Designing a nanobody against ATP-dependent Clp protease proteolytic subunit 1

Target sequence: MSNGFQMPTSRYVLPSFIEQSAYGTKETNPYAKLFEERIIFLGTQVDDTSANDIMAQLLVLEGMDPDRDITLYINSPGGSFTALMAIYDTMQYVRPDVQTVCLGQAASAAAVLLAAGAPGKRAVLPNSRVLIHQPATQGTQGQVSDLEIQAAEIERMRRLMETTLAEHTGKTAEQIRIDTDRDKILTAEEALEYGIVDQVFDYRKLKR

Starting nanobody, numbered sequentially rather than by an antibody scheme: EVQLVESGGGLVQAGGSLRLSCVASGITIEDSFLAWYRQPPGNERDWVATIGSEGTRYADSVKGRFTVSRDNAKNTLYLQMNSLEPEDTATYYCWDWQHDIWGQGTLVTVSS

Structure prediction before any mutation:
């Protein structure tokens, strides 16, 4: 049946399909099915629009049941630091515990979101990659005053990232600054030891 | 049916020790992702410790005083609590992440 079902053409196209029954039609997709189970998937680079969608999902799930945990799956290279920190604030704001699970990677500010899950409820899969590093810019042009303003903002973001990670890992902000002066790439086991997560989901139960 | 049953709570003086047990049925402790939580009177549940195949983690408030372990032959999770303080007074729960199952809790009271 090729009757108007559109194949996904890029990483920004979500698969969906229409289910028909005797009583009507129901449109669904994998992310809607996950959402029914209080699972939000952060699977892309994040901008303001996608961050707003995630924040709206957090708020809706809180409204539906403020006492049941929400789960955030993370497979993200990061993105806009301010957009990801808005997700961070919303995770701390809502009443339910937000569990975090890294499925693939959590880089940059996405690593902050991973660490920000409720204590005891943060995990990675065994082959996941966690990258922490200082915020970066793509270069800036302008008068000296404009460059000074932008440098000050980047330094403020760096300190926010450092203090936030310190709070959620049990490290000092100074230690975080030292560790993030160069890119720090963590395996699942290293992320556990560093304090970003509380569990590595063990594949041994699945291998027999 | 998956069940977790905590025991070993009681009244203890500050500086004392207790060992809590969490006996599991319907699951295998060796294969499980487990944690201890506690709920102080009138407060929300706080995370205490997590044990998995790759190691353990502890809340800052209990590091160096509490040790989590498991005995796979008895299908039992343990929490060894040393140097107890009045602030450790709480109902202690074990939790199985995979099944989202909590025990009924065991009360620990630490008198000053």
């Amino acid at each position: 049946m090729s009757n108007g079902f559109q194949m996904p053409t890029s990483r920004y196209v979500l698969p969906s399909f229409i289910e028909q029954s005797a009583y009507g039609t129901k449109e669904t997709n994998p992310y809607a099915k996950l959402f029914e189970e209080r699972i939000i998937f952060l699977g892309t680079q994040v901008d303001d629009t996608s961050a707003n969608d995630i924040m709206a999902q957090l708020l809706v799930l809180e409204g539906m049941d403020p006492d049941r945990d929400i789960t955030l799956y993370i497979n993200s290279p990061g993105g806009s630091f301010t957009a990801l920190m808005a997700i961070y604030d919303t995770m701390q704001y809502v009443r339910p515990d937000v569990q975090t699970v890294c499925l693939g990677q959590a880089a940059s500010a996405a690593a902050v979101l991973l660490a920000a899950g409720a204590p005891g409820k943060r995990a990675v899969l065994p082959n996941s990659r966690v990258l922490i590093h200082q915020p970066a810019t793509q270069g800036t042009q302008g008068q000296v005053s404009d460059l000074e303003i932008q440098a000050a903002e980047i330094e403020r973001m760096r300190r926010l990232m450092e203090t936030t990670l310190a709070e959620h890992t049990g490290k000092t902000a100074e230690q975080i600054r030292i560790d993030t002066d160069r890119d720090k790439i963590l395996t699942a086991e290293e992320a556990l030891e560093y304090g970003i997560v509380d569990q590595v989901f063990d594949y041994r139960k699945l291998k027999r | 049916e998956v069940q977790l049953v905590e025991s070993g709570g009681g009244l203890v003086q500050a500086g004392g020790s207790l060992r809590l047990s969490c006996v599991a049925s319907g699951i295998t402790i060796e294969d499980s992702f487990l944690a201890w939580y506690r709920q102080p009177p009138g407060n929300e549940r706080d995370w205490v410790a997590t044990i998995g195949s790759e190691g353990t983690r502890y809340a800052d408030s209990v590091k160096g005083r509490f040790t989590v372990s498991r005995d796979n032959a008895k299908n039992t999770l343990y929490l060894q609590m040393n140097s107890l303080e009045p602030e450790d007074t709480a109902t202690y729960y074990c939790w199985d992440w995979q099944h989202d199952i909590w025990g009924q809790g065991t009360l620990v009271t630490v008198s000053s």

None of these binders has been made or assayed; all structures and binding outcomes are computed predictions.

Problem. Each step modifies the template, the best design so far, initially the starting nanobody. In its CDR2 loop, G52 grazes target Q199 and G55 grazes target L192. Which better describes G52V+G55D: a stronger predicted binder than the template, or a weaker one?

Solution. A much weaker one, with no reliable bound structure. The loop may need glycine's small size or flexibility at one or both positions.

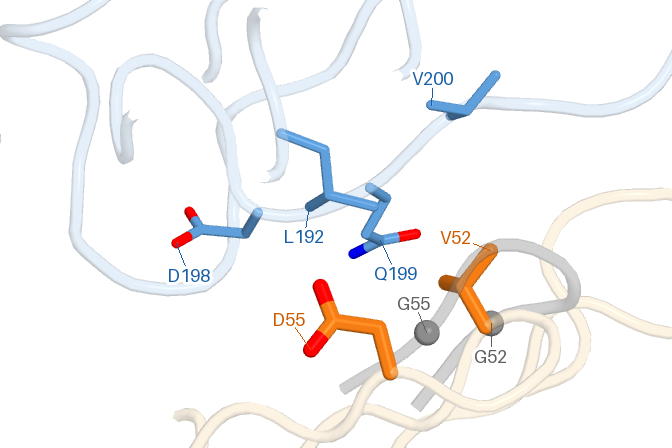
G52V+G55D near target L192, D198 and Q199, with old side chains gray, new ones orange and target residues blue. In every panel, a dashed line is a polar contact in that particular model; the text goes by what most predictions agree on, which may be fewer bonds.

Problem. Binder F33, in CDR1, rests against target Q199, F201 and D202, while S53 in CDR2 skims target D202 and R204. Does F33Y+S53L reduce predicted affinity?

Solution. No, it seems to increase, and this becomes the template. Y33 keeps the packing against target Q199 and F201 and hydrogen bonds to the D202 backbone, while L53 leans on D202. Either replacement could contribute.

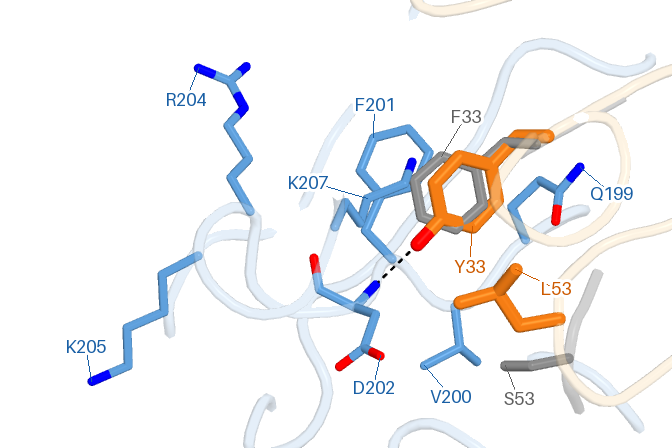
F33Y+S53L beside target Q199, F201 and D202.

Problem. Binder Y33 and L53 both engage target D202. Indicate whether Y33F+L53G raises, lowers or preserves predicted binding.

Solution. It lowers it. F33 still packs but lacks the hydroxyl for the hydrogen bond, and G53 makes no lasting contact. Both losses may matter.

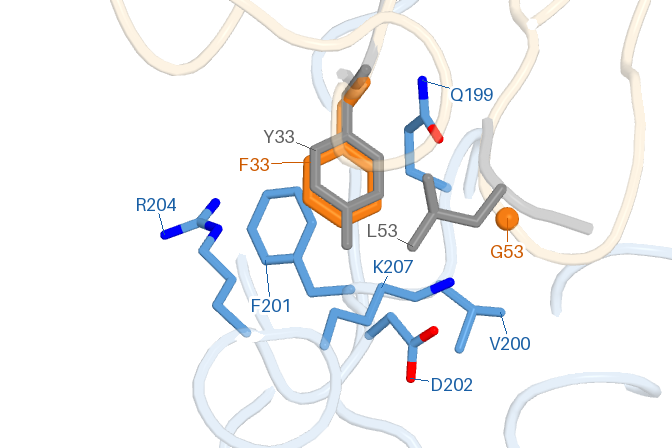
Y33F+L53G beside target Q199, F201 and D202.

Problem. Binder L34, in CDR1, only brushes target Q199. Is the L34V variant predicted to bind worse than the template?

Solution. Yes, it is worse. Valine brushes the same residue, so the contacts do not explain why. Its shorter, branched side chain may alter how the nanobody supports the loop.

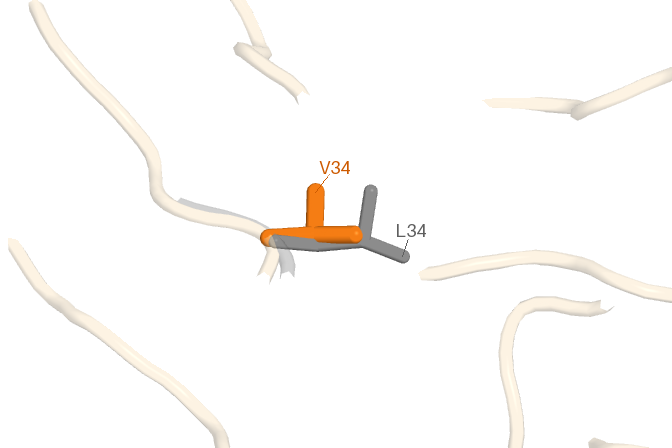
L34V, with no target residue near enough to draw.

Problem. Binder D31 grazes target K207 and R208. In CDR3, Q98 hydrogen bonds to target K207, and W97 hydrogen bonds to target Q99 while nestling against K121, R122, A123, Q199 and F201. Is D31W+W97H+Q98D predicted to strengthen or weaken binding?

Solution. It is predicted to weaken it greatly, and no credible complex emerges. Histidine probably cannot cover the surface that tryptophan does, though the other replacements may share the blame.

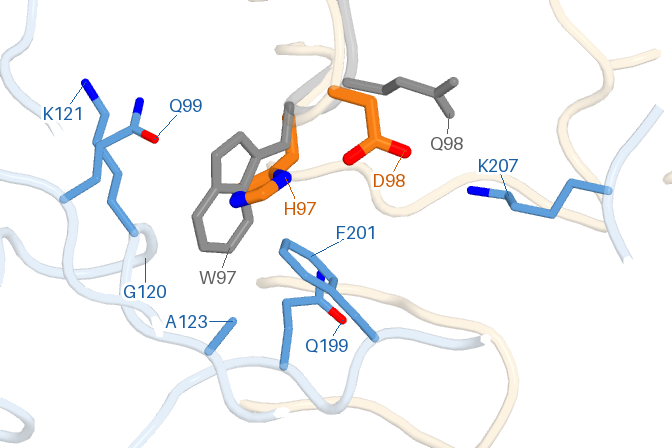
W97H+Q98D overlaid on the template's pose, near target Q99, F201 and K207.

Problem. Binder R57 forms a salt bridge with target D198 and touches L192 and G195, close to the target's like-charged R122. Binder W95 lies against target K121, and binder D31 is peripheral. Which better describes D31G+R57D+W95L: a stronger predicted binder, or a weaker one?

Solution. A far weaker one, without a dependable placement. Aspartate at binder position 57 would likely repel target D198, and shrinking W95 may cost packing too.

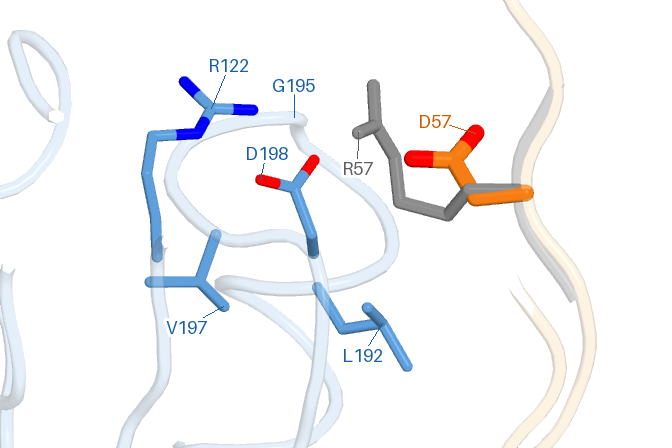
R57D overlaid on the template's pose, near target R122, L192 and D198.

Problem. Binder Y33 contacts target Q199 and F201 and hydrogen bonds to the D202 backbone. Does Y33F alone reduce predicted affinity?

Solution. Yes, it seems to fall sharply. The ring still meets target Q199 and F201, which suggests that this template depends on the hydroxyl's bond. The contacts do not explain why Y33F+L53G costs less.

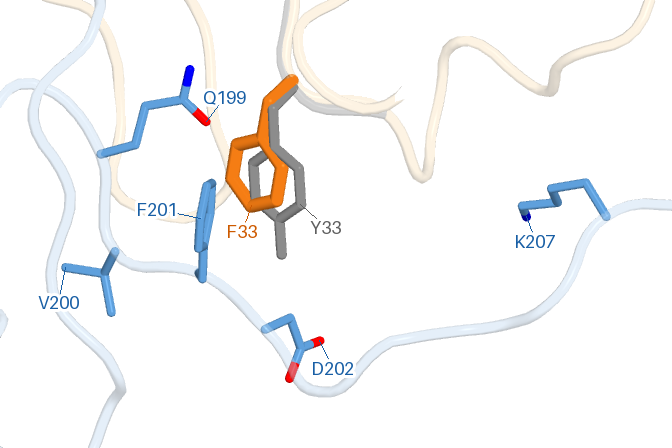
Y33F beside target Q199, F201 and D202.

Problem. Binder I51 lightly touches target Q199, L53 rests on target D202, and R57 pairs with target D198. Indicate whether I51H+L53F+R57S raises, lowers or preserves predicted binding.

Solution. It lowers it. H51 remains marginal, F53 meets target D202 and K207, and S57 hydrogen bonds to the backbone of target D198. Binder W47, T50 and E54 also gain contacts, but the lost salt bridge may outweigh these additions.

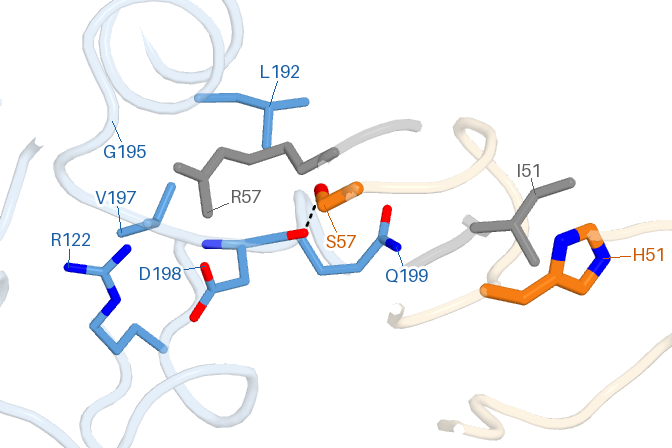
I51H+R57S beside target L192, D198 and Q199.

Problem. Binder D31 skims target K207 and R208, while binder Y33 and W97 both press against target Q199 and F201. Is D31E+Y33H+W97L predicted to bind worse than the template?

Solution. Yes, far worse, with no convincing bound arrangement. Leucine lacks tryptophan's broad ring and hydrogen bond donor, and histidine has less reach than tyrosine, so either could undermine this patch.

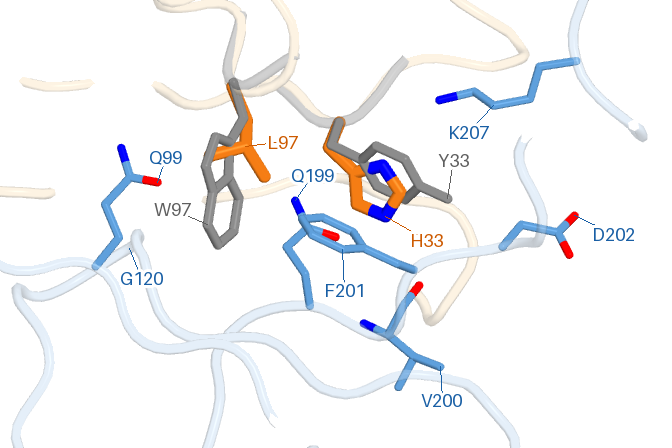
Y33H+W97L overlaid on the template's pose, near target Q99, Q199, F201 and D202.

Problem. Binder Y33 bonds to the backbone of target D202, and binder I51 just reaches target Q199. Is Y33L+I51F predicted to strengthen or weaken binding?

Solution. It is predicted to weaken it substantially. L33 touches target Q199, F201 and K205 without the hydrogen bond, and F51 gains no contact. As with Y33F, uncompensated loss of that bond is a plausible cause.

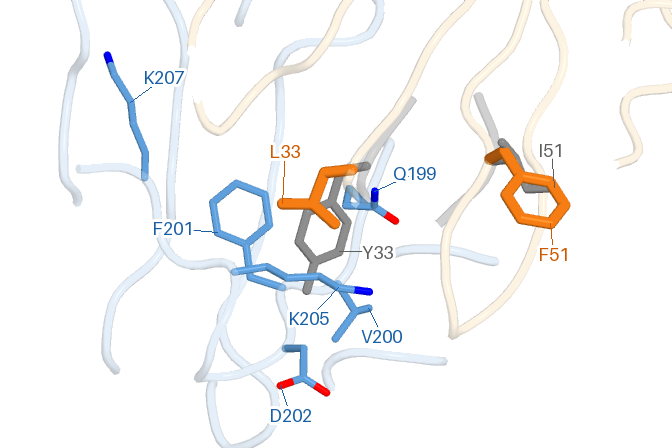
Y33L+I51F beside target Q199, F201, D202 and K205.

Problem. Binder Y33 and R57 make polar links to target D202 and D198, respectively. Which better describes Y33L+R57F: a stronger predicted binder, or a weaker one?

Solution. A much weaker one, which cannot be placed with confidence. Neither nonpolar side chain can reproduce those links, which probably accounts for the drop.

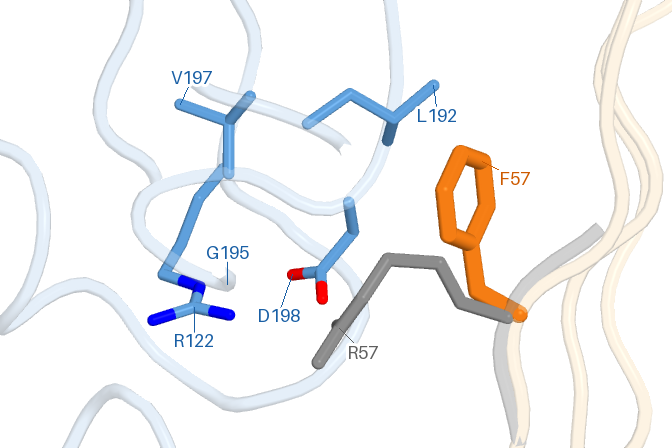
R57F overlaid on the template's pose, near target R122, L192 and D198.

Problem. Binder I29 and S32, in CDR1, have no stable target contact, whereas W97 spans the patch around target Q99 and F201. Does I29V+S32Y+W97F reduce predicted affinity?

Solution. Yes, it seems to drop steeply, leaving no trustworthy complex. Phenylalanine is aromatic but smaller and cannot hydrogen bond to target Q99. The CDR1 replacements might also distort their loop.

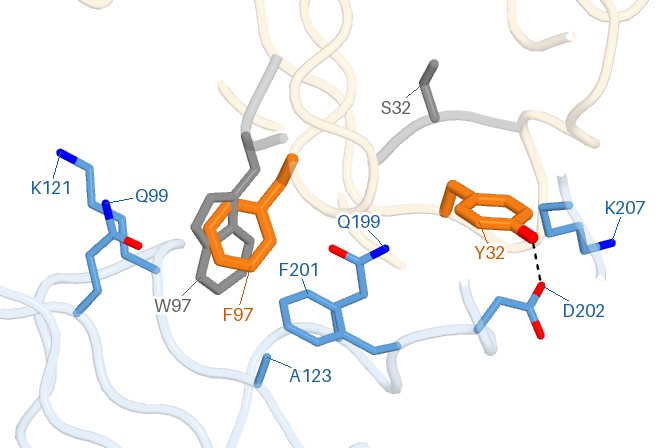
S32Y+W97F with target Q99, K121, Q199 and F201.

Problem. Binder L53 sits against target D202. Indicate whether L53K raises, lowers or preserves predicted binding.

Solution. It raises it, and the variant becomes the template. K53 forms a salt bridge with target D202, and binder E54 regains a contact with target V200 that the starting design has. This step isolates the lysine, whose positive charge likely suits the aspartate better than a nonpolar chain does.

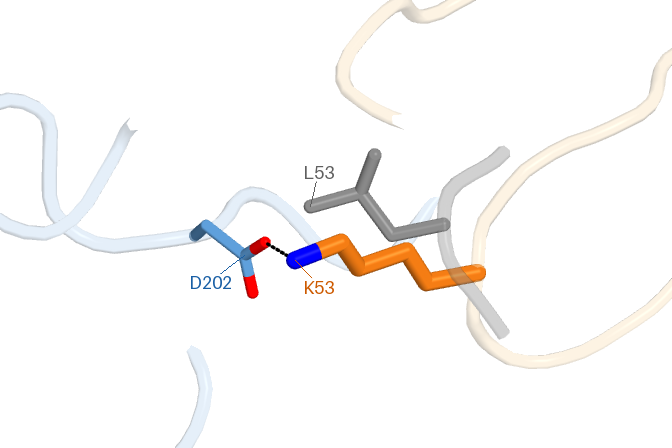
L53K beside target D202.

Problem. Binder T50 contacts target D198 and Q199, K53 pairs with target D202, and E54 touches target V200 near the like-charged E189. Is T50I+K53R+E54Y predicted to bind worse than the template?

Solution. Yes, much worse. R53 keeps the salt bridge, and Y54 meets target E189 and V200 and hydrogen bonds to D202, so the contacts explain little. I50 does lose target Q199, hinting that a nonpolar side chain fits poorly there.

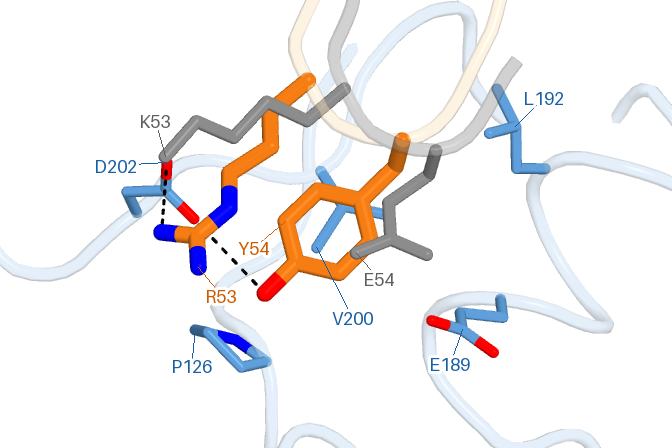
K53R+E54Y beside target E189, V200 and D202.

Problem. Binder K53 faces an opposite charge in target D202, and binder E54 faces a like charge in target E189. Is K53G+E54K predicted to strengthen or weaken binding?

Solution. Neither; predicted binding stays about the same, and the template is kept. G53 loses its salt bridge, K54 forms one with target E189, and binder R57 slips off target G195. The gain and losses plausibly cancel.

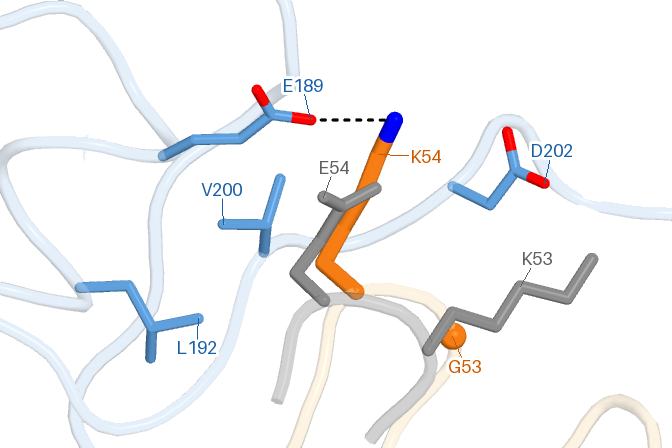
K53G+E54K beside target E189, V200 and D202.

Problem. Binder K53 and E54 still lie by target D202 and E189, while D100 in CDR3 has no persistent contact. Which better describes K53G+E54K+D100Q: a stronger predicted binder, or a weaker one?

Solution. Neither; it is predicted to bind equivalently, so the template stands. The salt bridges trade as before, and binder Q100 adds a hydrogen bond to target Q99 with no evident benefit.

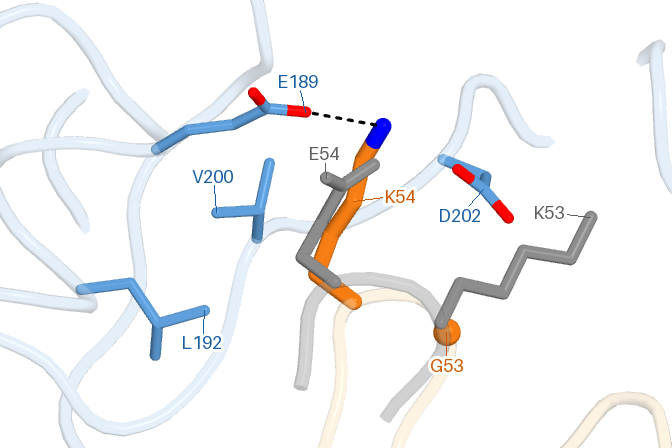
K53G+E54K in this variant, near target E189, V200 and D202.

Problem. Binder T28, in CDR1, makes no lasting contact. Binder Y33 meets target Q199, F201 and the D202 backbone, and binder T50 lies against target D198 and Q199. Does T28D+Y33P+T50N reduce predicted affinity?

Solution. No, it seems to increase, giving a new template. P33 loses the hydrogen bond but still touches target Q199 and F201. N50 keeps threonine's contacts and bonds to the backbone of target G120, and the backbone of binder L34 now bonds to target Q199. Binder D28 stays out of contact, while D31 nears the like-charged target D202 and R57 leaves target G195. The new bonds may more than repay these costs, though no single replacement can be credited.

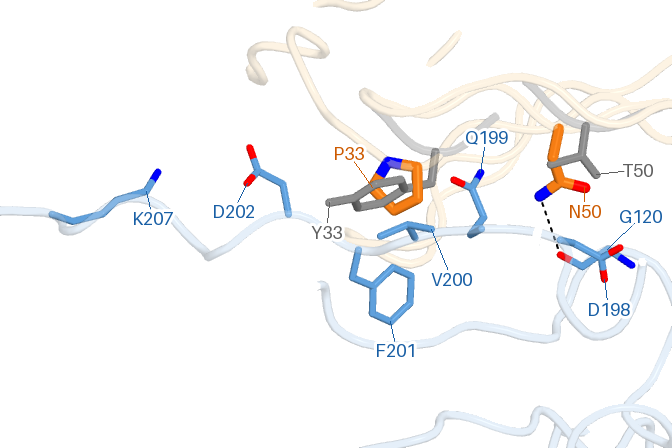
Y33P+T50N beside target G120, D198, Q199 and F201.

Problem. Binder L34 hydrogen bonds through its backbone to target Q199, which binder G52 grazes. Indicate whether L34P+G52Y raises, lowers or preserves predicted binding.

Solution. It lowers it greatly, and no reliable complex results. Proline has no backbone NH and may disrupt that bond, while tyrosine may be too bulky for glycine's place.

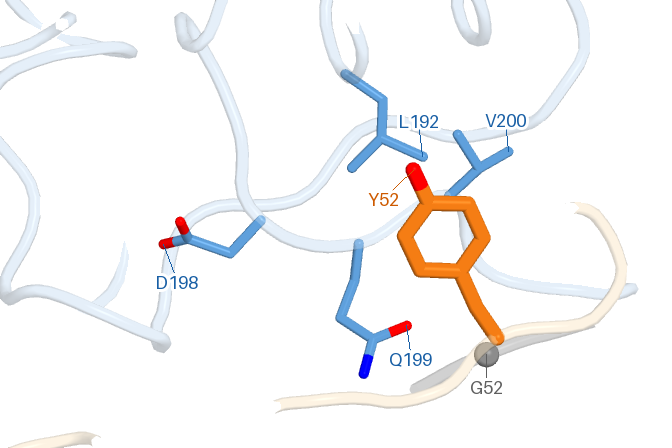
G52Y overlaid on the template's pose, near target D198, Q199 and V200.

The best design carries T28D+F33P+T50N+S53K relative to the starting nanobody and is predicted to bind far better, with a confidently modelled interface.

Final sequence: EVQLVESGGGLVQAGGSLRLSCVASGIDIEDSPLAWYRQPPGNERDWVANIGKEGTRYADSVKGRFTVSRDNAKNTLYLQMNSLEPEDTATYYCWDWQHDIWGQGTLVTVSS

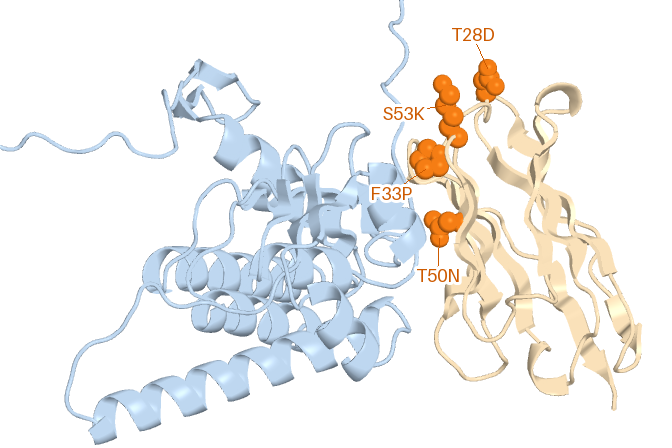
The final complex, with the target pale blue, the binder pale orange and side chains that differ from the start as orange spheres.

The predictions favor a binder that covers the target loop from D198 to D202 and the neighboring stretch from P119 to A123. They favor tryptophan at binder position 97 for broad packing and a hydrogen bond to target Q99, with positive side chains facing the target's acids: K53 opposite D202 and R57 opposite D198. Lysine at binder position 54 with glycine at 53 appears equivalent. Binder Y37, W47 and W95 supply aromatic contacts along target P119 to K121, though none is varied alone.

Hydrogen bonds to the target backbone also appear valuable, whether from tyrosine at binder position 33 or from asparagine at 50 alongside proline at 33. The predictions favor keeping binder L34 and disfavor simply exchanging Y33 for phenylalanine. On the less certain evidence of combined replacements, they also argue against enlarging binder G52 or G55, putting leucine or histidine at 33 or isoleucine at 50, shrinking W97, and removing the positive charge of R57.